# Refining a helical minibinder against a DUF7878 protein

The target, a DUF7878 domain-containing protein from Actinomycetes: MTEVELVYDRLRTDDLRGTTQADYLVAFDAHIRLLEGDEVIYDEAGFPVVELARSLRIWLGDPGESDFEFDSMSYEEPGAIAIRNTPAGWVFGSVFAPSVWTNPAEWRAVDECCRHFIARVEADLDGLGLDPGDVLR

The starting minibinder: QRPRRRRFRLFKRVFRLKNAGLLNEREEEQYDDWLELFQRNRREFFREVAEFLERFERRRRAA

A model of the two together, with the target as the first chain:
């Protein structure tokens, strides 16, 4: 079984000036990658990883297992990260790299991938002296 | 194929202008309302952000 991961590096923190939730959601850019094993499905420099973490956290709190489409103040087209339930299982992808989706996976793999990403963002926010629960509310 | 990347960063551009101290008082008031607008009507949000940047550029050239 190949594992699906959402990872990032090169988090930029030097744009933060204000203290509103909108400021926090837009201030922190990183190089995100959607991976399946060794394969890069989608990558983007300057990606709003805090906004994505908030959106995923909200989505995982919904008791239904509906599709996820990243709806972002940064992207006019939704789906920069998308997670869709198909008859064969859950697939990850991006509207910005539409030709390649991950192999179908069970919900547990989706849940683990998303919670791991959120935890990484929360740890980075905490390291900056911010309250992750307040930023991601 | 459309050059989609040019449009997906408009709000970040406004954020950067705000951080640089380049927005006037009226423009800062508009900024404060935009997260709520995005949540209520995303299409209107993107339209207003684009129009805001056009107005800002015109004001800047006139100065």
């Amino acid at each position: 079984m190949t594992e699906v991961e959402l990872v990032y590096d090169r988090l930029r923190t030097d744009d933060l000036r204000g203290t509103t939730q909108a400021d926090y959601l837009v201030a922190f850019d990183a190089h995100i990658r959607l991976l399946e094993g060794d394969e890069v499905i989608y990558d983007e420099a300057g990606f709003p990883v805090v906004e994505l973490a908030r959106s995923l956290r909200i989505w995982l709190g919904d008791p239904g297992e509906s599709d996820f489409e990243f709806d972002s103040m940064s992207y006019e087209e939704p789906g920069a990260i998308a997670i869709r339930n198909t008859p064969a299982g859950w697939v990850f992808g991006s509207v910005f790299a539409p030709s390649v989706w991950t192999n179908p996976a069970e919900w547990r793999a989706v849940d683990e991938c998303c919670r791991h990403f959120i935890a990484r963002v929360e740890a980075d926010l905490d390291g900056l002296g911010l309250d992750p629960g307040d930023v991601l509310r | 194929q459309r050059p989609r990347r040019r449009r997906f960063r408009l709000f970040k551009r406004v954020f950067r202008l705000k951080n640089a101290g380049l927005l006037n008082e009226r423009e800062e008031e508009q900024y404060d309302d935009w997260l709520e607008l995005f949540q209520r009507n995303r299409r209107e949000f993107f339209r207003e952000v684009a129009e805001f940047l056009e107005r800002f550029e015109r004001r800047r050239r006139a100065a």

The site on the target combined a short helix, bearing A22, L25, V26 and A27, with a loop running from D71 to P78 and including M73. Acidic residues, among them D15, D23, D29 and E44, lay around these nonpolar groups. The binder met this surface with three helices.

All structures and outcomes here are computed predictions, not measurements of affinity. Each mutant was made from, and compared with, the best design so far, called the template.

## The rim and the target helix

The first mutant was N19→Q/R42→Q. In binder helix 1, N19 had hydrogen-bonded to the backbone of target D15, while R42 in helix 3 had paired with target D71 and bonded to the backbone of Y75 and E76. The modelled interaction held level, and the template stayed. In a shifted pose, Q19 bonded to the backbone of target R17 and Q42 to D71, so neutral hydrogen bonds may have stood in for the lost contacts.

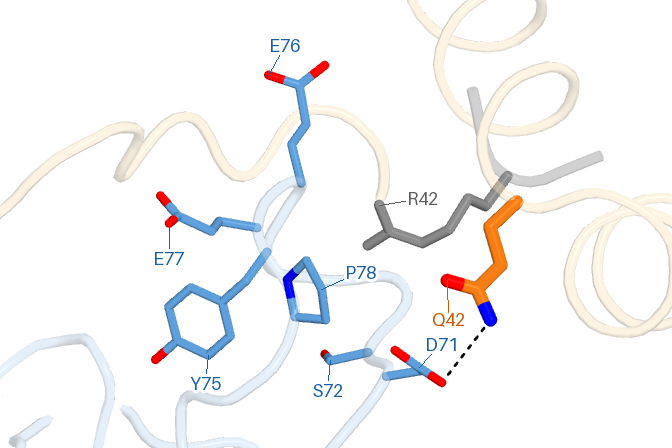
R42→Q beside target D71, Y75, E76 and P78, with the old side chain gray, the new one orange and target residues blue. Here and below, any dashes link polar atoms that lie close in one sampled model; a bond that most other predictions lack is treated as absent in the text.

F15→L replaced a helix 1 ring that had rested on target D15, D23, V26 and A27. The modelled interaction grew stronger, and this mutant became the template. Leucine kept only V26 and A27, while binder K12 and R16 settled against target D15, R16 forming a salt bridge. The smaller side chain probably covered the nonpolar patch while leaving the acid to better partners.

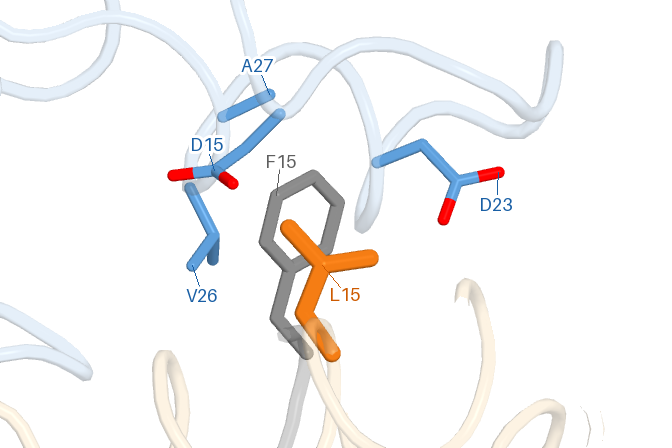
F15→L with target D15, D23, V26 and A27.

V49→Q altered a helix 3 position with no lasting target contact. The model found it about as likely to bind, and it was set aside. Glutamine only grazed target M73, apparently too little to matter.

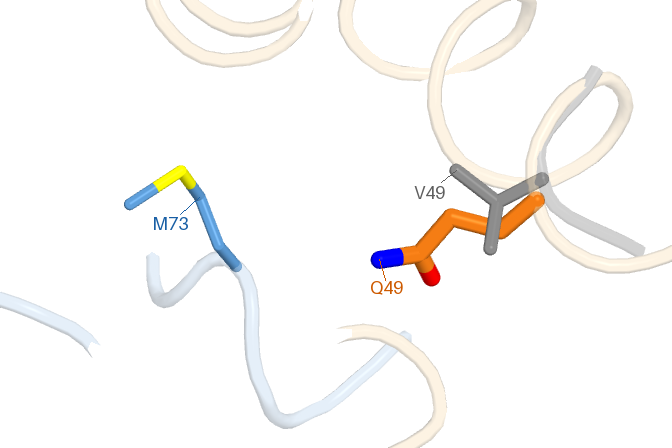
V49→Q near target M73.

In K18→S/L35→M, the lysine had paired with target D23, and the helix 2 leucine had lain against target Q21, A22, L25 and M73. This mutant was less likely to bind, by the model, and was dropped. S18 bonded to target R17 instead, M35 lost Q21, and binder N19 lost its backbone hydrogen bond. Either the missing salt bridge or the altered packing could have been responsible.

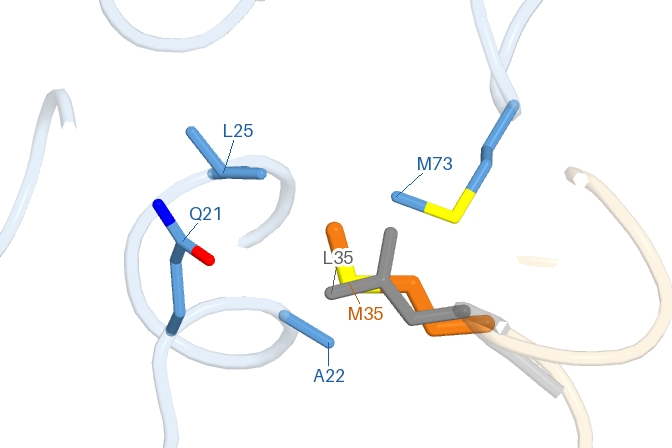
L35→M among target Q21, A22, L25 and M73.

## Aromatic side chains between V26 and S74

F11→L/Y31→F changed a helix 1 ring lying on target V26 and M73, and a helix 2 tyrosine that touched target A22 and hydrogen-bonded to D23. Together they strengthened the modelled interaction and were carried forward. L11 kept both partners, F31 gave up the hydrogen bond but reached V26, and binder F8 gained a backbone bond to target S74. Closer nonpolar packing around V26 was a plausible cause, though neither substitution was tested alone.

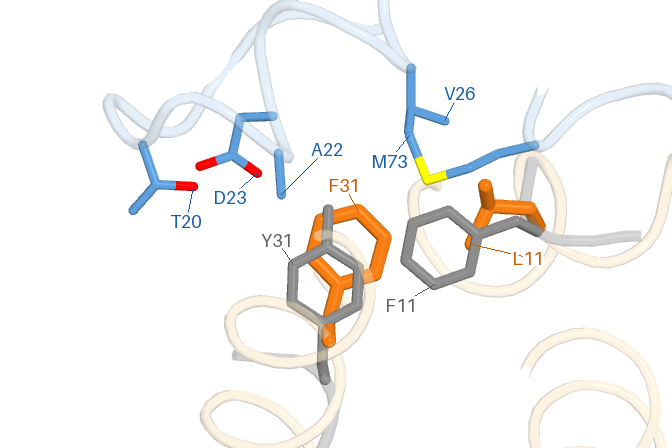
Y31→F and F11→L with target A22, D23, V26 and M73.

Next came F38→Q, at a helix 2 ring that covered target D71, S72 and M73. The modelled interaction weakened, so phenylalanine stayed. Glutamine hydrogen-bonded to D71 and still touched M73, but the new polar bonds seemingly could not repay the loss of a broad, flat surface.

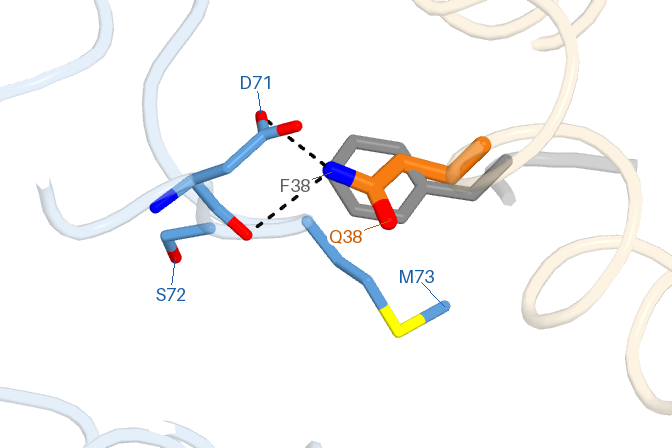
F38→Q against target D71, S72 and M73.

F8→Y/F31→Y added a hydroxyl to each of two rings, F8 on target S74 and E76, and F31 on target A22, D23 and V26. By the model, the mutant was far less likely to bind, and it was discarded. Y8 scarcely reached S74 and lost the backbone bond, while Y31 exchanged its packing for a hydrogen bond to D23. Hydroxyls are costly to bury, and either may have displaced its ring.

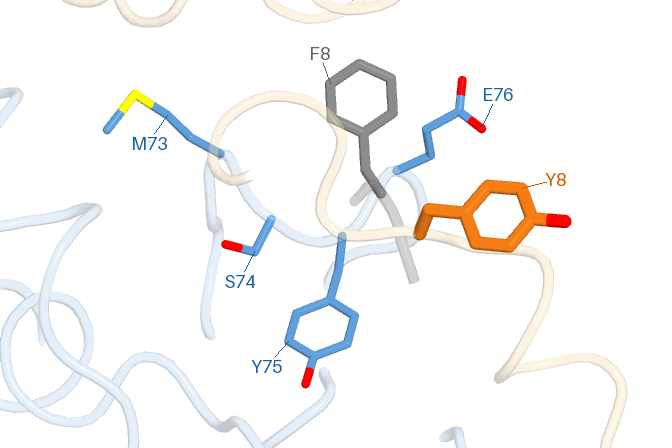
F8→Y beside target M73, S74, Y75 and E76.

## Helix 1 and the acidic loops

R4→H/F8→R combined a helix 1 position lacking steady contacts with the ring on target S74 and E76. The modelled interaction was essentially unchanged, and the template stood. H4 found no partner, and R8 left S74 for a salt bridge with target E44, perhaps an even trade.

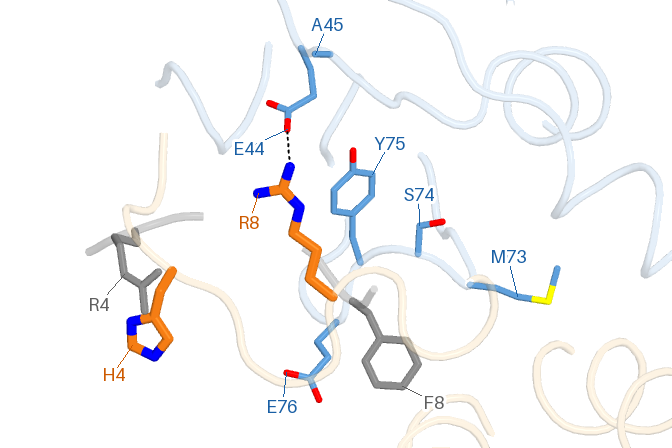
F8→R and R4→H near target E44, S74 and E76.

N19→D/L35→Q replaced the asparagine bonded to the backbone of target D15 and the leucine on target Q21, L25 and M73. Binding became less likely in the model, so neither was kept. D19 turned to target L16 and R17, and Q35 added a hydrogen bond to Q21, but binder K12 lost its links to D15 and the V26 backbone. An extra acid near target D15, or an amide on a nonpolar patch, could explain the decline.

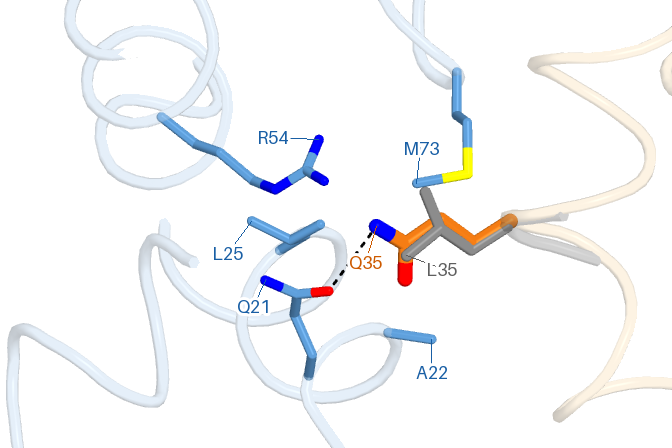
L35→Q with target Q21, L25 and M73.

In R2→A/L15→Y, the arginine had no steady partner, and the leucine sat on target V26 and A27. The modelled interaction became much weaker, and the mutant was dropped. A2 remained out of contact, while Y15 spread onto target D15 and D23 and bonded to the R17 backbone. Binder R16 no longer lay against D15, suggesting that a ring crowded this spot, as the original phenylalanine may have done.

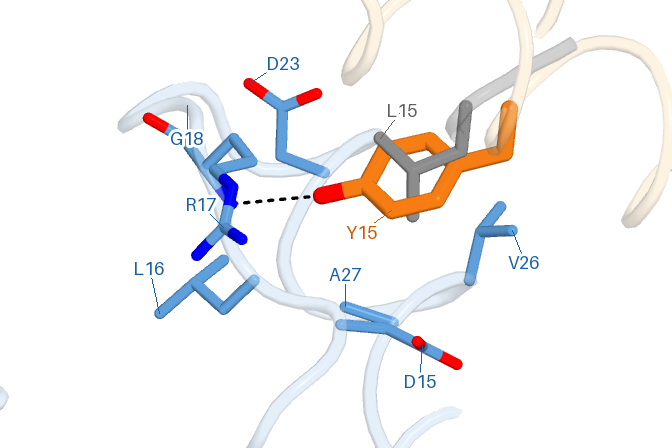
L15→Y with target D15, R17, D23, V26 and A27.

F8→R/D33→G/E48→R again replaced the ring on target S74 and E76, now alongside two acids in helices 2 and 3 that had no steady target contact. The model judged this mutant more likely to bind, and it became the template. R8 paired with target D29, bonded to the backbone of V26, F28 and G46, and held on to S74. G33 and R48 stayed out of contact. The arginine's network looked valuable, but the same substitution had brought no gain alongside R4→H. Removing negative charge from a binder facing an acidic target may also have helped.

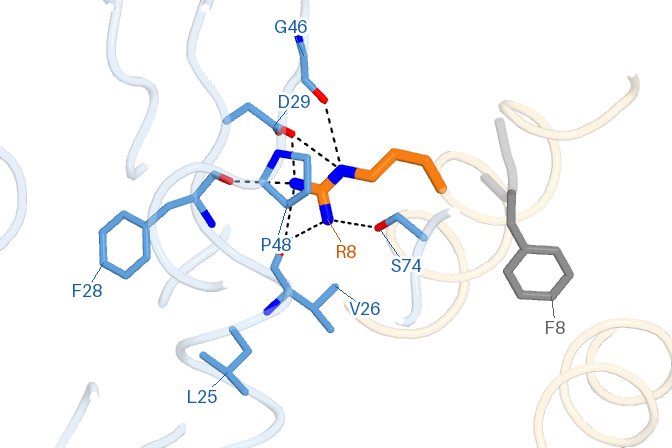
F8→R among target V26, F28, D29, G46, P48 and S74.

R5→N/R42→Y removed one arginine that brushed target Y75 and another that engaged target D71, Y75, E76 and P78. The mutant was much less likely to bind, by the model, and was rejected. It could not be placed reliably, so no contacts explained the result. Since glutamine had been tolerated at position 42, tyrosine's bulk or the combined loss of charge was a possible cause.

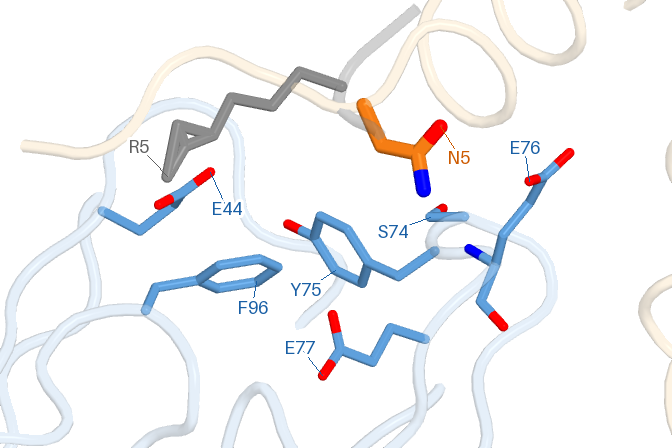
R5→N near target E44, Y75 and E76, with the mutant laid onto the template's pose.

R7→H/V14→I changed two helix 1 residues, an arginine paired with target E76 and a valine without steady target contact. A stronger modelled interaction made this the new template. H7 bonded to the backbone of target M73 and lay against S74, binder R4 gained a salt bridge to target E44, and I14 stayed off the target. Histidine may have fitted the loop more snugly, though isoleucine could have contributed within the binder.

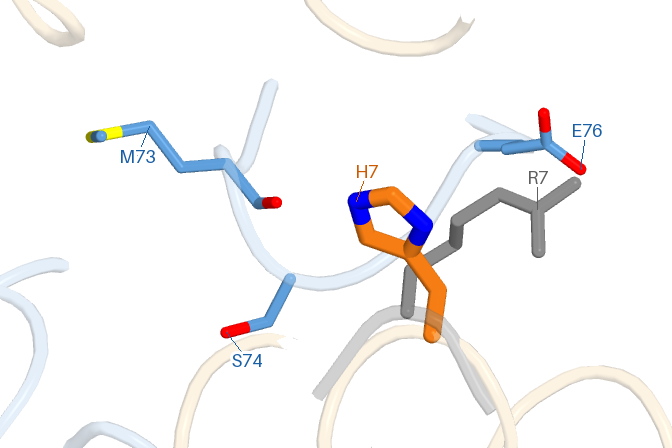
R7→H with target M73, S74 and E76.

## The central patch and its borders

Q39→E altered a helix 2 residue that just reached target R54. The modelled interaction neither strengthened nor weakened appreciably, and glutamine was retained. E39 did form a salt bridge with R54, but such pairs at an interface's edge often barely repay the water they displace.

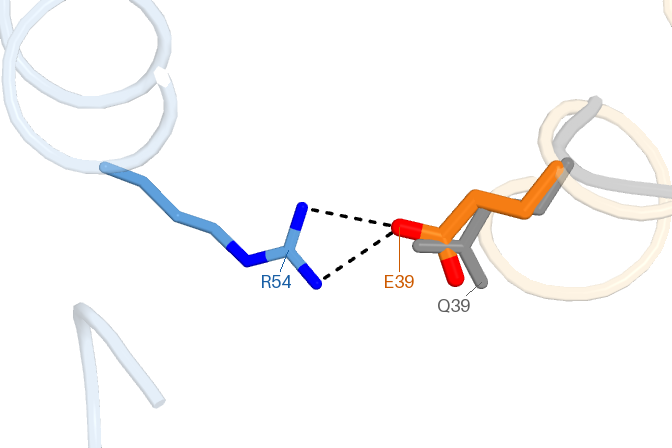
Q39→E beside target R54.

L11→D/K12→I/L15→F rewrote the middle of helix 1. Both leucines had touched target V26, and K12 had paired with target D15 and D29 while bonding to the backbone of V26 and A27. The model rated binding far less likely, and the template remained. No dependable pose emerged. An acid on the nonpolar patch, the missing lysine and the restored ring were all plausible causes, and they could not be separated.

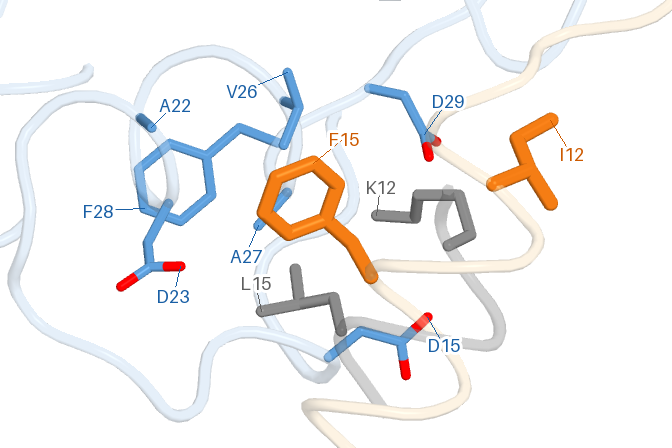
K12→I and L15→F with target D15, V26, A27 and D29.

In R16→K/F46→M, the arginine had paired with target D15, and the helix 3 ring had lain on target M73, Y75 and E76. The mutant was about as likely to bind, by the model, and was not adopted. K16 preserved the salt bridge and M46 touched only E76, suggesting that both positions had some latitude.

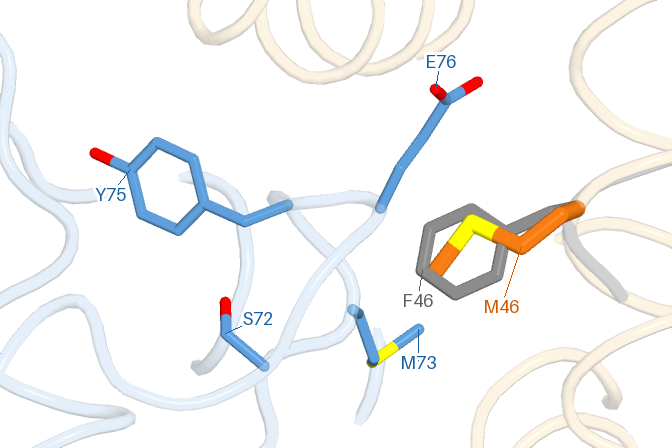
F46→M near target M73, Y75 and E76.

F45→D replaced a helix 3 ring that rested on target M73. The modelled interaction weakened sharply, so F45 stayed. Aspartate made no steady contact, and binder L11 and F31 each lost some packing. A charge at this spot probably disturbed the whole nonpolar cluster.

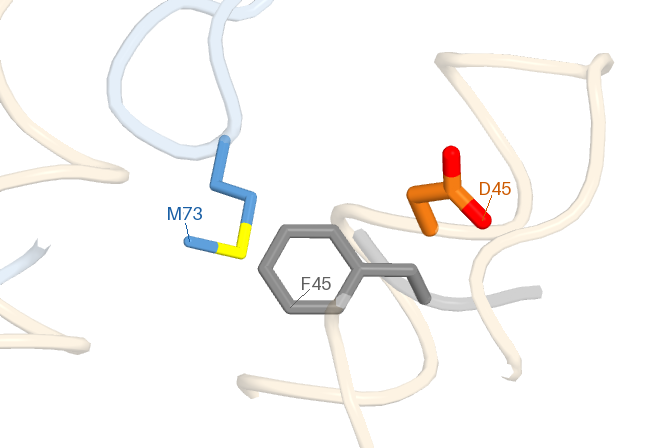
F45→D beside target M73.

N19→L/F31→R exchanged the asparagine at target D15 and R17 and the ring on target A22, D23 and V26. This mutant was far less likely to bind in the model and was discarded. The pose moved, with L19 on V26 and R31 paired with D23, while binder H7 lost its hold on target M73 and S74. As with tyrosine at position 31, a polar link to D23 appeared a poor replacement for packing, although both mutants carried a second substitution.

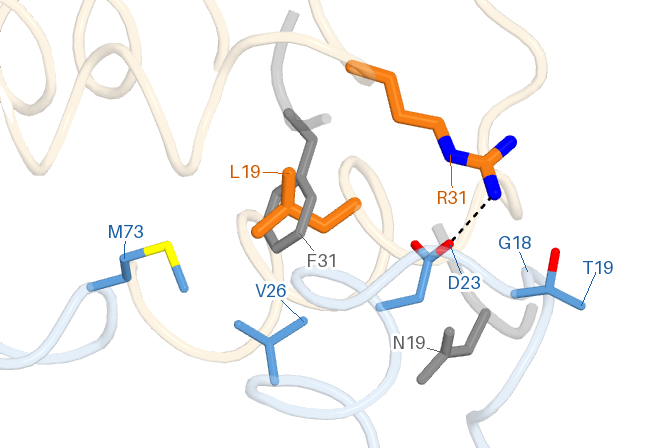
N19→L and F31→R near target D23, V26 and M73, with the old binder laid onto the new pose.

F45→M/F46→M changed both helix 3 rings on target M73, the second of which also touched Y75 and E76. The modelled interaction stayed much the same, and the template was kept. The methionines preserved these contacts, though binder R42 lost some packing. Nonpolar character therefore seemed to matter more here than aromaticity.

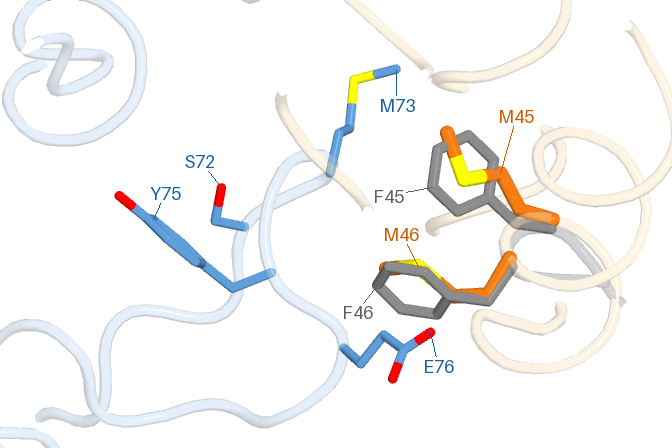
F45→M and F46→M with target M73, Y75 and E76.

## The whole interface

The best design carried R7→H/F8→R/F11→L/V14→I/F15→L/Y31→F/D33→G/E48→R. Its interface was confidently predicted, and it was far more likely to bind than the starting design, by the model.

Its sequence: QRPRRRHRRLLKRILRLKNAGLLNEREEEQFDGWLELFQRNRREFFRRVAEFLERFERRRRAA

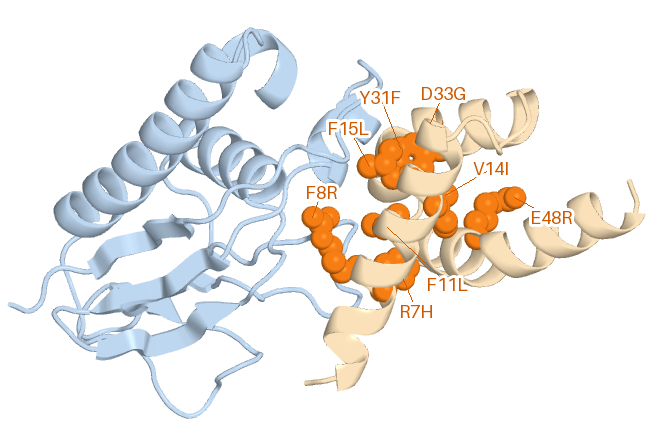
The final complex, with the target pale blue, the binder pale orange and side chains that differ from the start as orange spheres.

The predictions favored a nonpolar center over target A22, L25, V26, A27 and M73. On the binder, that meant leucine at 11, 15 and 35, phenylalanine at 31 and 38, and phenylalanine or methionine at 45 and 46. The evidence was clearest at 15, 38 and 45, where single substitutions were tested.

Around that center, the favored design offered positive charges and hydrogen-bond donors. Binder R8 and K12 engaged target D29 and nearby backbone, K12 and R16 met D15, K18 met D23, and R42 met D71, while H7 and N19 bonded to the target's loops.

The predictions argued against a ring at binder position 15, against polar or charged groups in the center, and against giving up packing for a hydrogen bond or salt bridge. New contacts at the edge, from binder positions 39 and 49, brought no predicted gain.